Biochemist: The target is a DUF1840 domain-containing protein from Pseudomonadota.

Target sequence: MLYTFKSSSSADVLMLGDAAKNLIAIMGKDPTGTQGIVTVEQLPDAITRLRTAIDEDRARQAELERQRSEKDDIADREAGRTGMAAPVGLAQRAWPLLDMLETAHKDAVPVVWGV

Starting minibinder sequence: SNFLSAEDQELEEELKELKRKMKKNWKLEMQIIIKYLKKHGDADVDSDPELRRLAKRFLKMNAYQQMLFGGDPDFNLPVFKTMKELIRYARKNQ

Computed backbone of the complex, before any changes:
Amino acid sequence: MLYTFKSSSSADVLMLGDAAKNLIAIMGKDPTGTQGIVTVEQLPDAITRLRTAIDEDRARQAELERQRSEKDDIADREAGRTGMAAPVGLAQRAWPLLDMLETAHKDAVPVVWGV
Amino acid sequence: SNFLSAEDQELEEELKELKRKMKKNWKLEMQIIIKYLKKHGDADVDSDPELRRLAKRFLKMNAYQQMLFGGDPDFNLPVFKTMKELIRYARKNQ
């Protein structure tokens, strides 16, 4: 299922349903509904929640990379794996929505989905 | 593989629909810029805040689309790295 996030200040952000539900939950909104809104008054909290989750994901990924350094580089070369298939972090998955929220906050307009 | 499960077939169809809708958004946002340039003849991103806003908006969308579908032969739309490249393209395609 596709989700479309809309705000008058930005081009639409389209996302696959599982990715969208994850971000909706992080923002403190109900991921089980088909529609939702981040009001102008709710934007600071939604932005803070998403930024915090991104920072926590970055710290987790950095720690995992430290644990995998020498041994996993050797194993990846022997198995033919490269960094090209590395998992996409939360920052990359979330940044279009985070940018929409930040622009909406600046312009004092809401962000909506499911409409 | 050439043999897809039912769940993989459903995901593939969702990705096709996502690509189709993103192509529509690319065209819509390009038309917004083209219409603005037609109304404001010699507008320039260095001196026109509204054109700069529209161009930034396009480039953000373009970057997200490239992240998802860069290198996909079925998503063969122009990609721009600067506002000036974008505006040059838009003027050429008025």

All structures and changes in binding discussed here are computed, not measured.

How does the first trial, R57W in the binder, fare?

Structural biologist: It ranks far worse than the start. Arg57, on the binder's second helix, lies against the target's loop residues Ser10 and Ala11. With tryptophan, no reliable complex is predicted, perhaps because the rigid ring fits poorly beside this loop.

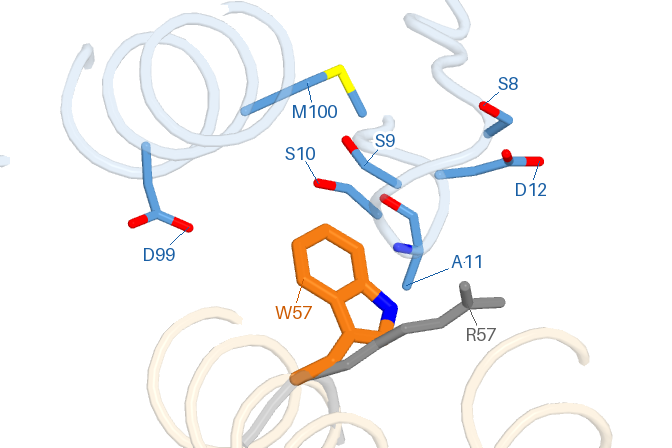
R57W overlaid on the earlier pose near target Ser10 and Ala11, with the old side chain gray, the new one orange and target residues blue. These views use one predicted model apiece and draw its polar contacts as dashes; some don't hold up in repeat predictions, and the text doesn't count them.

Biochemist: What about a small side chain there, R57S?

Structural biologist: That is also strongly disfavored, and the binder's placement is uncertain. Bulk alone cannot explain both results, so arginine's long, flexible reach toward the target loop may matter.

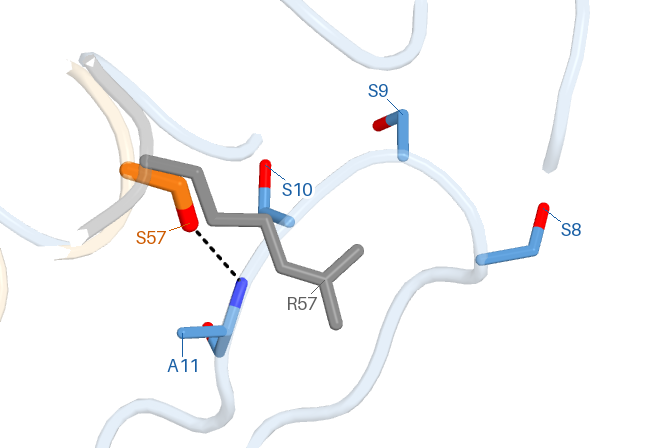
R57S beside target Ser8, Ser9, Ser10 and Ala11.

Biochemist: What happens with E14A and Y64N together?

Structural biologist: The pair is predicted to be very damaging. Glu14, on the binder's first helix, hydrogen-bonds to the backbone of target Met1. Tyr64, on the second, bonds to the backbone of target Leu14 and rests against target Trp95 and Pro96. The shorter replacements probably give up these contacts, but there is no dependable pose, and neither can be blamed alone.

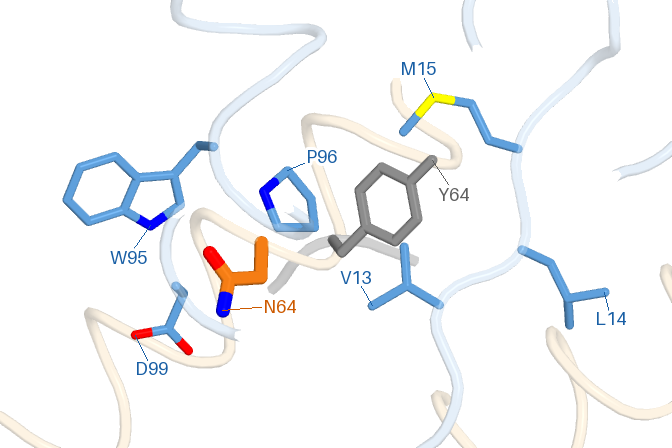
Y64N with target Leu14, Trp95 and Pro96.

Biochemist: And E29D, which keeps the charge?

Structural biologist: It ranks worse. Glu29, on the binder's first helix, touches target Ala11. Aspartate is one methylene shorter and may not reach, although the variant's pose is too uncertain to tell.

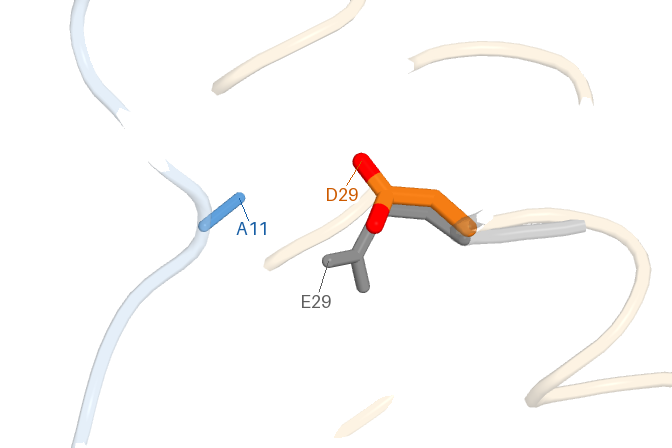
E29D superimposed on the earlier pose beside target Ala11.

Biochemist: What does reversing a charge with R57D do?

Structural biologist: The calculation disfavors it, though less severely than tryptophan or serine, and finds no convincing arrangement. Losing arginine's fit against target Ser10 and Ala11 could account for all three results. The contacts don't explain why aspartate costs less.

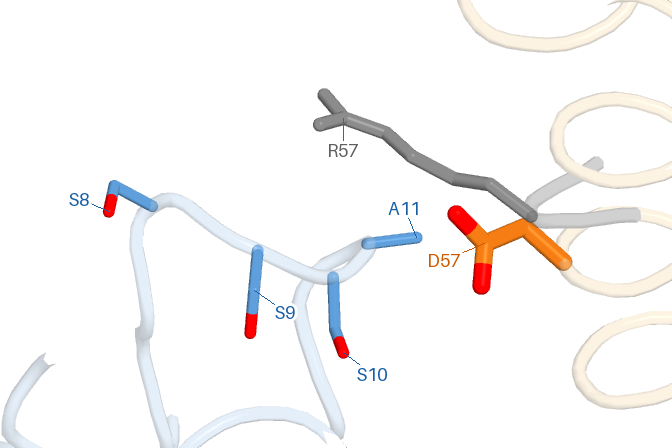
R57D next to the target loop from Ser8 to Ala11.

Biochemist: How about R53K with D74E?

Structural biologist: This pair ranks better and becomes the working design. Binder position 53 is in the second helix and 74 is in a loop, and neither holds a consistent contact with the target before or after. Both replacements preserve charge. The interface offers no explanation, and the credit cannot be divided.

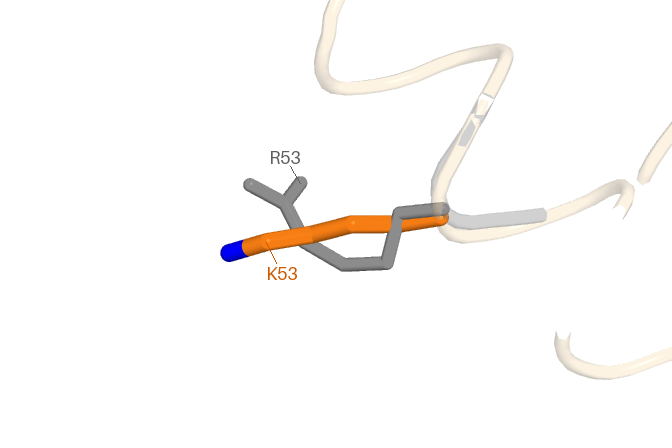
R53K, with no target residue near enough to draw.

Biochemist: On that background, what comes of L18W with N25Q?

Structural biologist: They rank far worse. On the binder's first helix, Leu18 nestles among target Leu2, Leu14 and Leu16, while Asn25 grazes target Asp12. Both replacements are larger, and the complex is no longer reliably modelled. Crowding is plausible at either site.

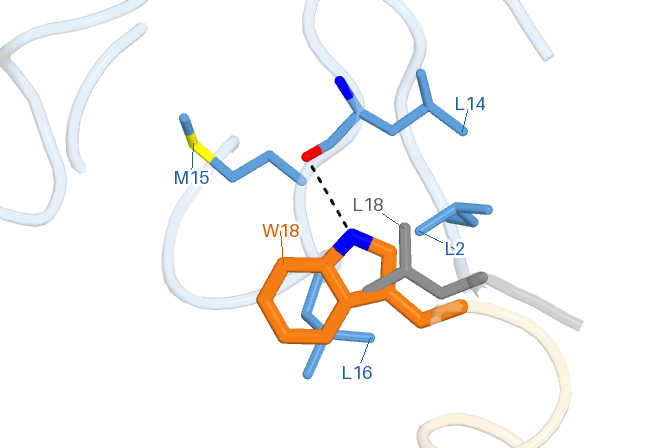
L18W among target Leu2, Leu14, Met15 and Leu16.

Biochemist: And N25H by itself?

Structural biologist: It is heavily disfavored, leaving no trustworthy pose. Although binder Asn25 only brushes target Asp12, the space there may suit a small amide better than an imidazole ring.

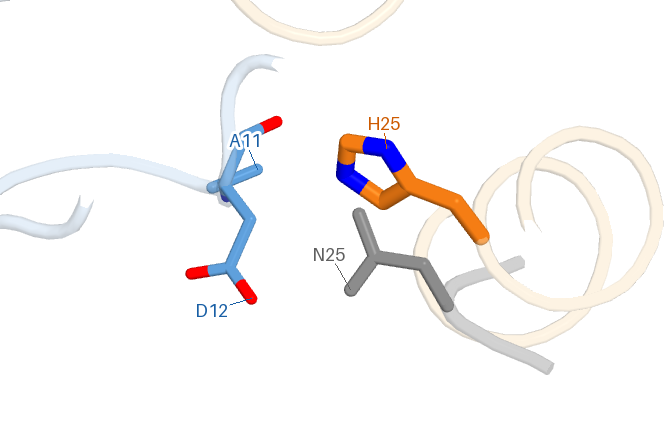
N25H near target Ala11 and Asp12.

Biochemist: What does L28R do?

Structural biologist: It is predicted to be highly advantageous and joins the working design. Leu28, on the binder's first helix, has no lasting target contact, whereas arginine just reaches target Asp12. Binder Asn25 also comes to rest against target Leu14. A positive charge near the aspartate may help seat this stretch of helix.

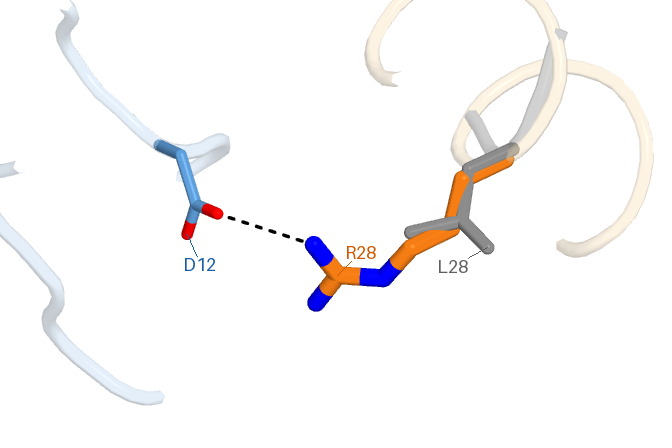
L28R with target Asp12.

Biochemist: How do K21N and R28A compare with that?

Structural biologist: Together they rank worse. Lys21, on the binder's first helix, contacts target Leu14, and asparagine there touches both Leu2 and Leu14. Binder Ala28 loses the light contact with target Asp12. That loss is a reasonable suspect, but this trial doesn't isolate it.

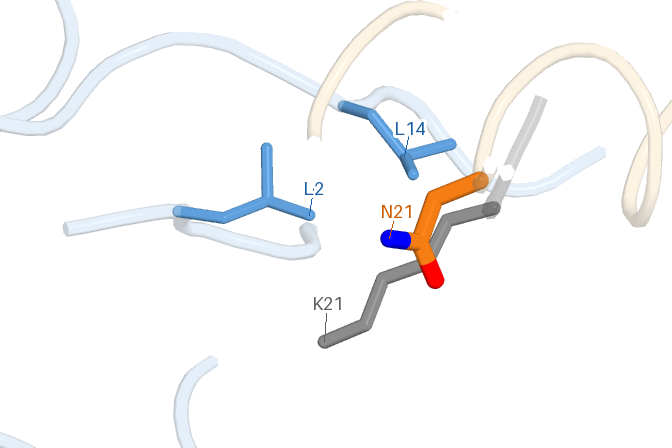
K21N beside target Leu2 and Leu14.

Biochemist: What is the result for L18E?

Structural biologist: The calculation strongly disfavors it and cannot place the binder with confidence. Binder Leu18 meets three leucines on the target's strands, and burying a carboxylate among them would probably cost hydration with no compensating partner.

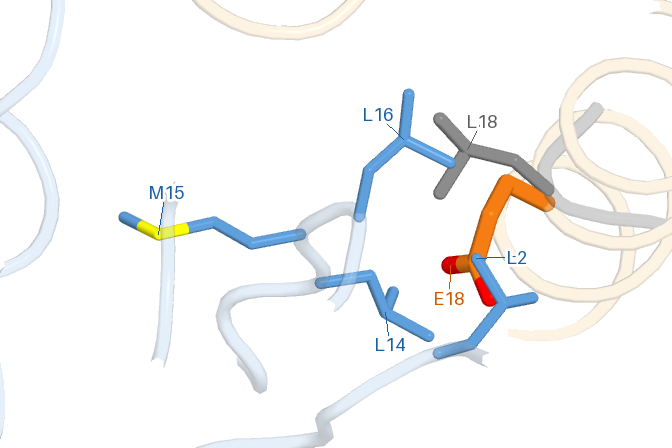
L18E overlaid on the earlier pose among target Leu2, Leu14 and Leu16.

Biochemist: And L18M combined with K60Y?

Structural biologist: That ranks far worse, with no dependable complex. Methionine keeps binder position 18 hydrophobic but changes its shape. Tyrosine cannot make the salt bridge that Lys60, on the binder's second helix, forms with target Asp99. Either or both could be responsible.

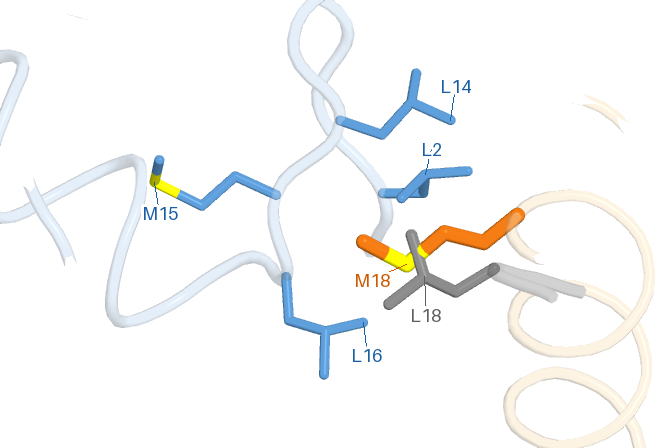
L18M facing target Leu2, Leu14 and Leu16.

Biochemist: What about L18H alone?

Structural biologist: It is predicted to be severely damaging, and the pose is again unresolved. Histidine is flat and fairly polar. Taken together, the trials at binder position 18 suggest that the target's leucine patch prefers a branched, nonpolar partner of leucine's size.

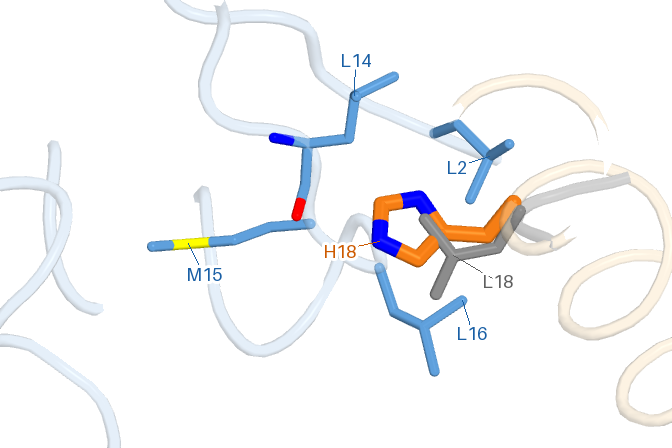
L18H placed on the earlier pose near target Leu2, Leu14 and Leu16.

Biochemist: How does K60E fare?

Structural biologist: It ranks worse. The binder's salt bridge to target Asp99 gives way to two neighboring negative charges, so lost attraction and added repulsion are the likely causes.

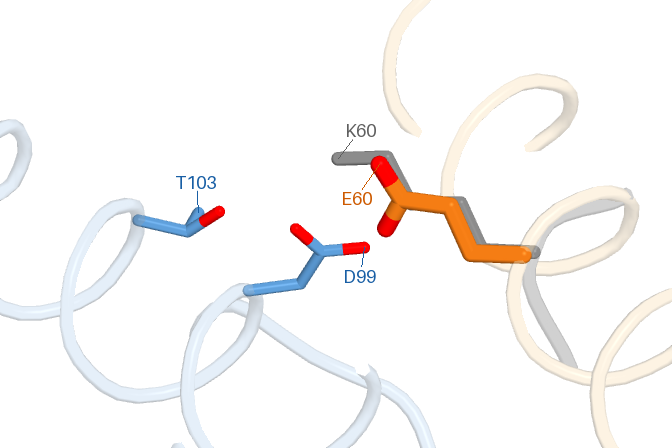
K60E with target Asp99 and Thr103.

Biochemist: What happens with M22A?

Structural biologist: It is predicted to be tolerated, ranking about the same, and the working design keeps methionine. Met22, on the binder's first helix, leans on target Leu14. Alanine scarcely reaches that residue, and binder Asn25 loses its packing there too, so these contacts seem dispensable in this setting.

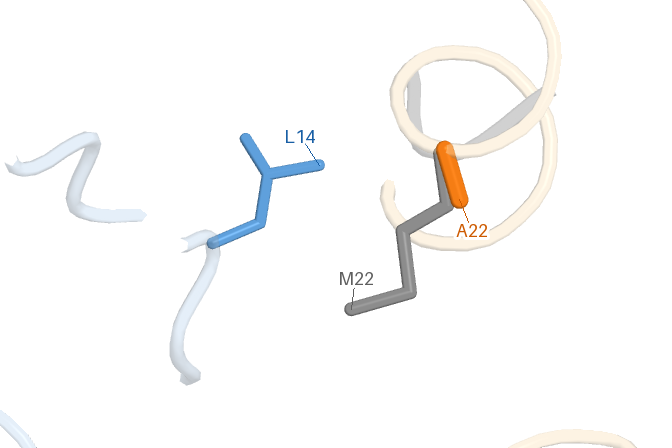
M22A beside target Leu14.

Biochemist: What does the charge reversal E29K do?

Structural biologist: It ranks far worse than the working design. Binder Glu29 sits against target Ala11, and with lysine the prediction settles on no reliable arrangement. Since the shorter aspartate is also disfavored, both length and negative charge may matter here. A contact with alanine does not explain a preference for either charge, however.

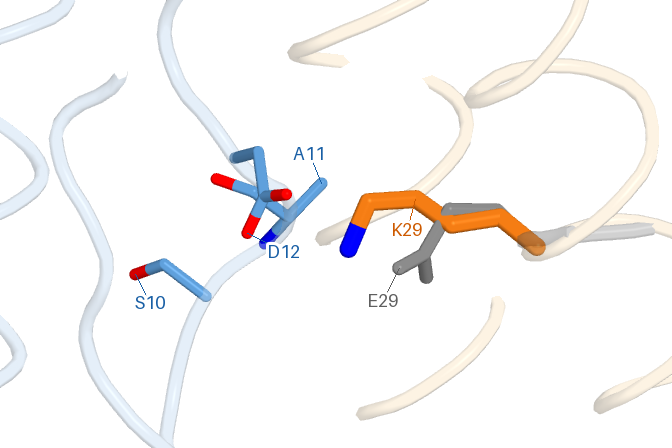
E29K overlaid on the earlier pose near target Ser10, Ala11 and Asp12.

Biochemist: And K21A?

Structural biologist: This is favored by the calculation and is carried forward. Binder Lys21 lies against target Leu14, whereas alanine only skims target Leu2 and Leu14. The benefit may come from removing a charge beside a hydrophobic patch, or from alanine's preference for helices. Asparagine also removes that charge, but its effect is entangled with R28A.

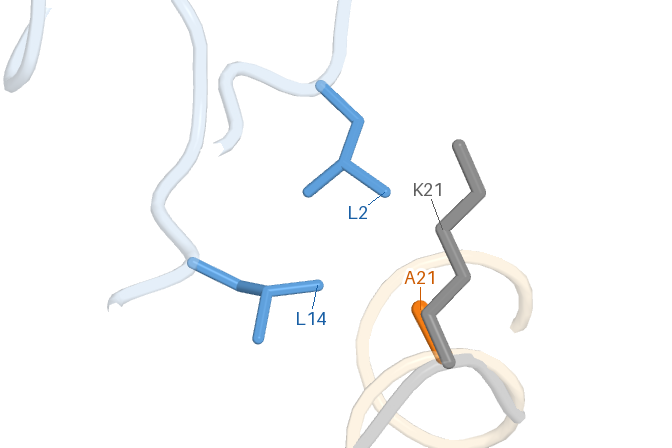
K21A beside target Leu2 and Leu14.

Biochemist: How do N25H and K60E fare together on that background?

Structural biologist: The combination is predicted to be very damaging. In the working design, binder Asn25 now hydrogen-bonds to the backbone of target Asp12 and rests against target Leu14, while binder Lys60 pairs with target Asp99. The variant's pose is too uncertain to show what becomes of these contacts. Each replacement is disfavored alone on an earlier background, so both probably contribute.

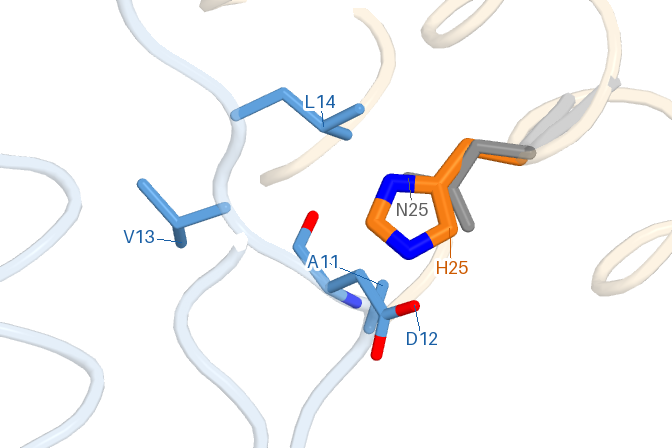
N25H superimposed on the earlier pose beside target Ala11, Asp12, Val13 and Leu14.

Biochemist: What about R28K with A63K?

Structural biologist: The pair ranks about the same, and the working design is unchanged. Binder Arg28 by now forms a salt bridge with target Asp12. Lysine keeps that bridge but also sits near the positive charge of target Lys6. On the binder's second helix, Ala63 only brushes target Trp95, whereas lysine lies against it. Added packing might offset some repulsion, or both replacements might simply be neutral.

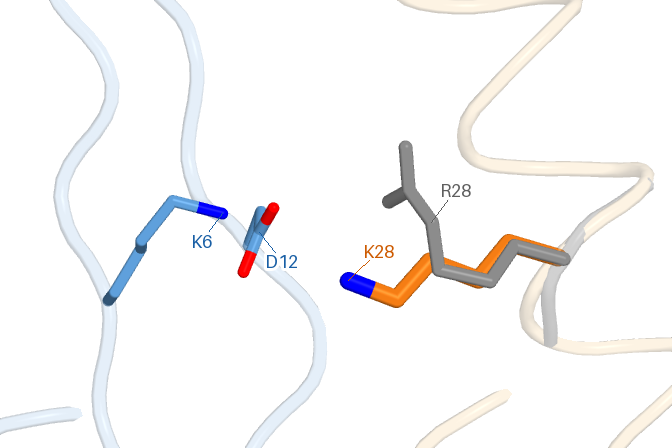
R28K with target Lys6 and Asp12.

Biochemist: Which design ranks best overall?

Structural biologist: The one carrying K21A, L28R, R53K and D74E. It ranks far better than the start, and its interface is predicted with confidence.

Final minibinder sequence: SNFLSAEDQELEEELKELKRAMKKNWKREMQIIIKYLKKHGDADVDSDPELRKLAKRFLKMNAYQQMLFGGDPEFNLPVFKTMKELIRYARKNQ

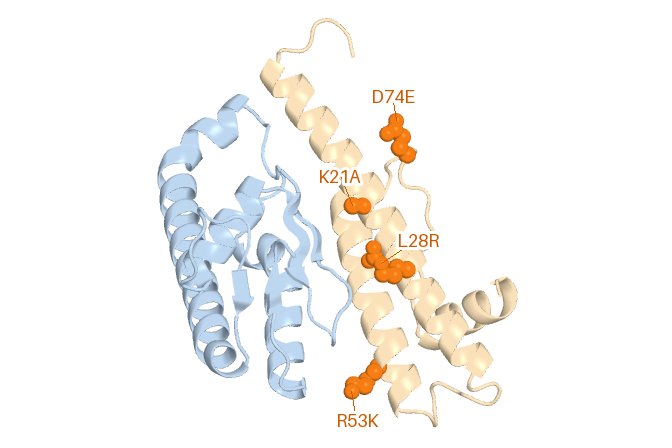
The whole final complex, with the target pale blue, the binder pale orange and the side chains that differ from the start as orange spheres.

Biochemist: So what does this target want from a binder?

Structural biologist: The predictions favor two helices that cover a hydrophobic patch and offer positive charges to two target aspartates. On the binder's first helix, they favor leucine at 18, fitted among target Leu2, Leu14 and Leu16, and a small amide at 25, where asparagine bonds to the backbone of target Asp12. Binder position 28 does well with a long, positive side chain that reaches the same aspartate. Alanine ranks above lysine at binder position 21, and glutamate is preferred at 29, beside target Ala11. Binder Met22 can shrink to alanine with little predicted effect.

On the binder's second helix, the predictions favor arginine at 57, which in the final model lies along target Ser10 and Ala11 and bonds to the backbone of target Ser8. They also favor lysine at 60, opposite target Asp99. Binder Tyr64 links the backbone of target Leu14 with target Trp95 and Pro96, and binder Glu14 bonds to the backbone of target Met1. Both look worth keeping, although they are only replaced together. Binder Glu17, Met61 and Met67 add packing that no trial probes.

What the calculation disfavors is a charged or aromatic side chain at binder position 18, histidine at 25, aspartate or lysine at 29, tryptophan, serine or aspartate at 57, and a negative charge at 60.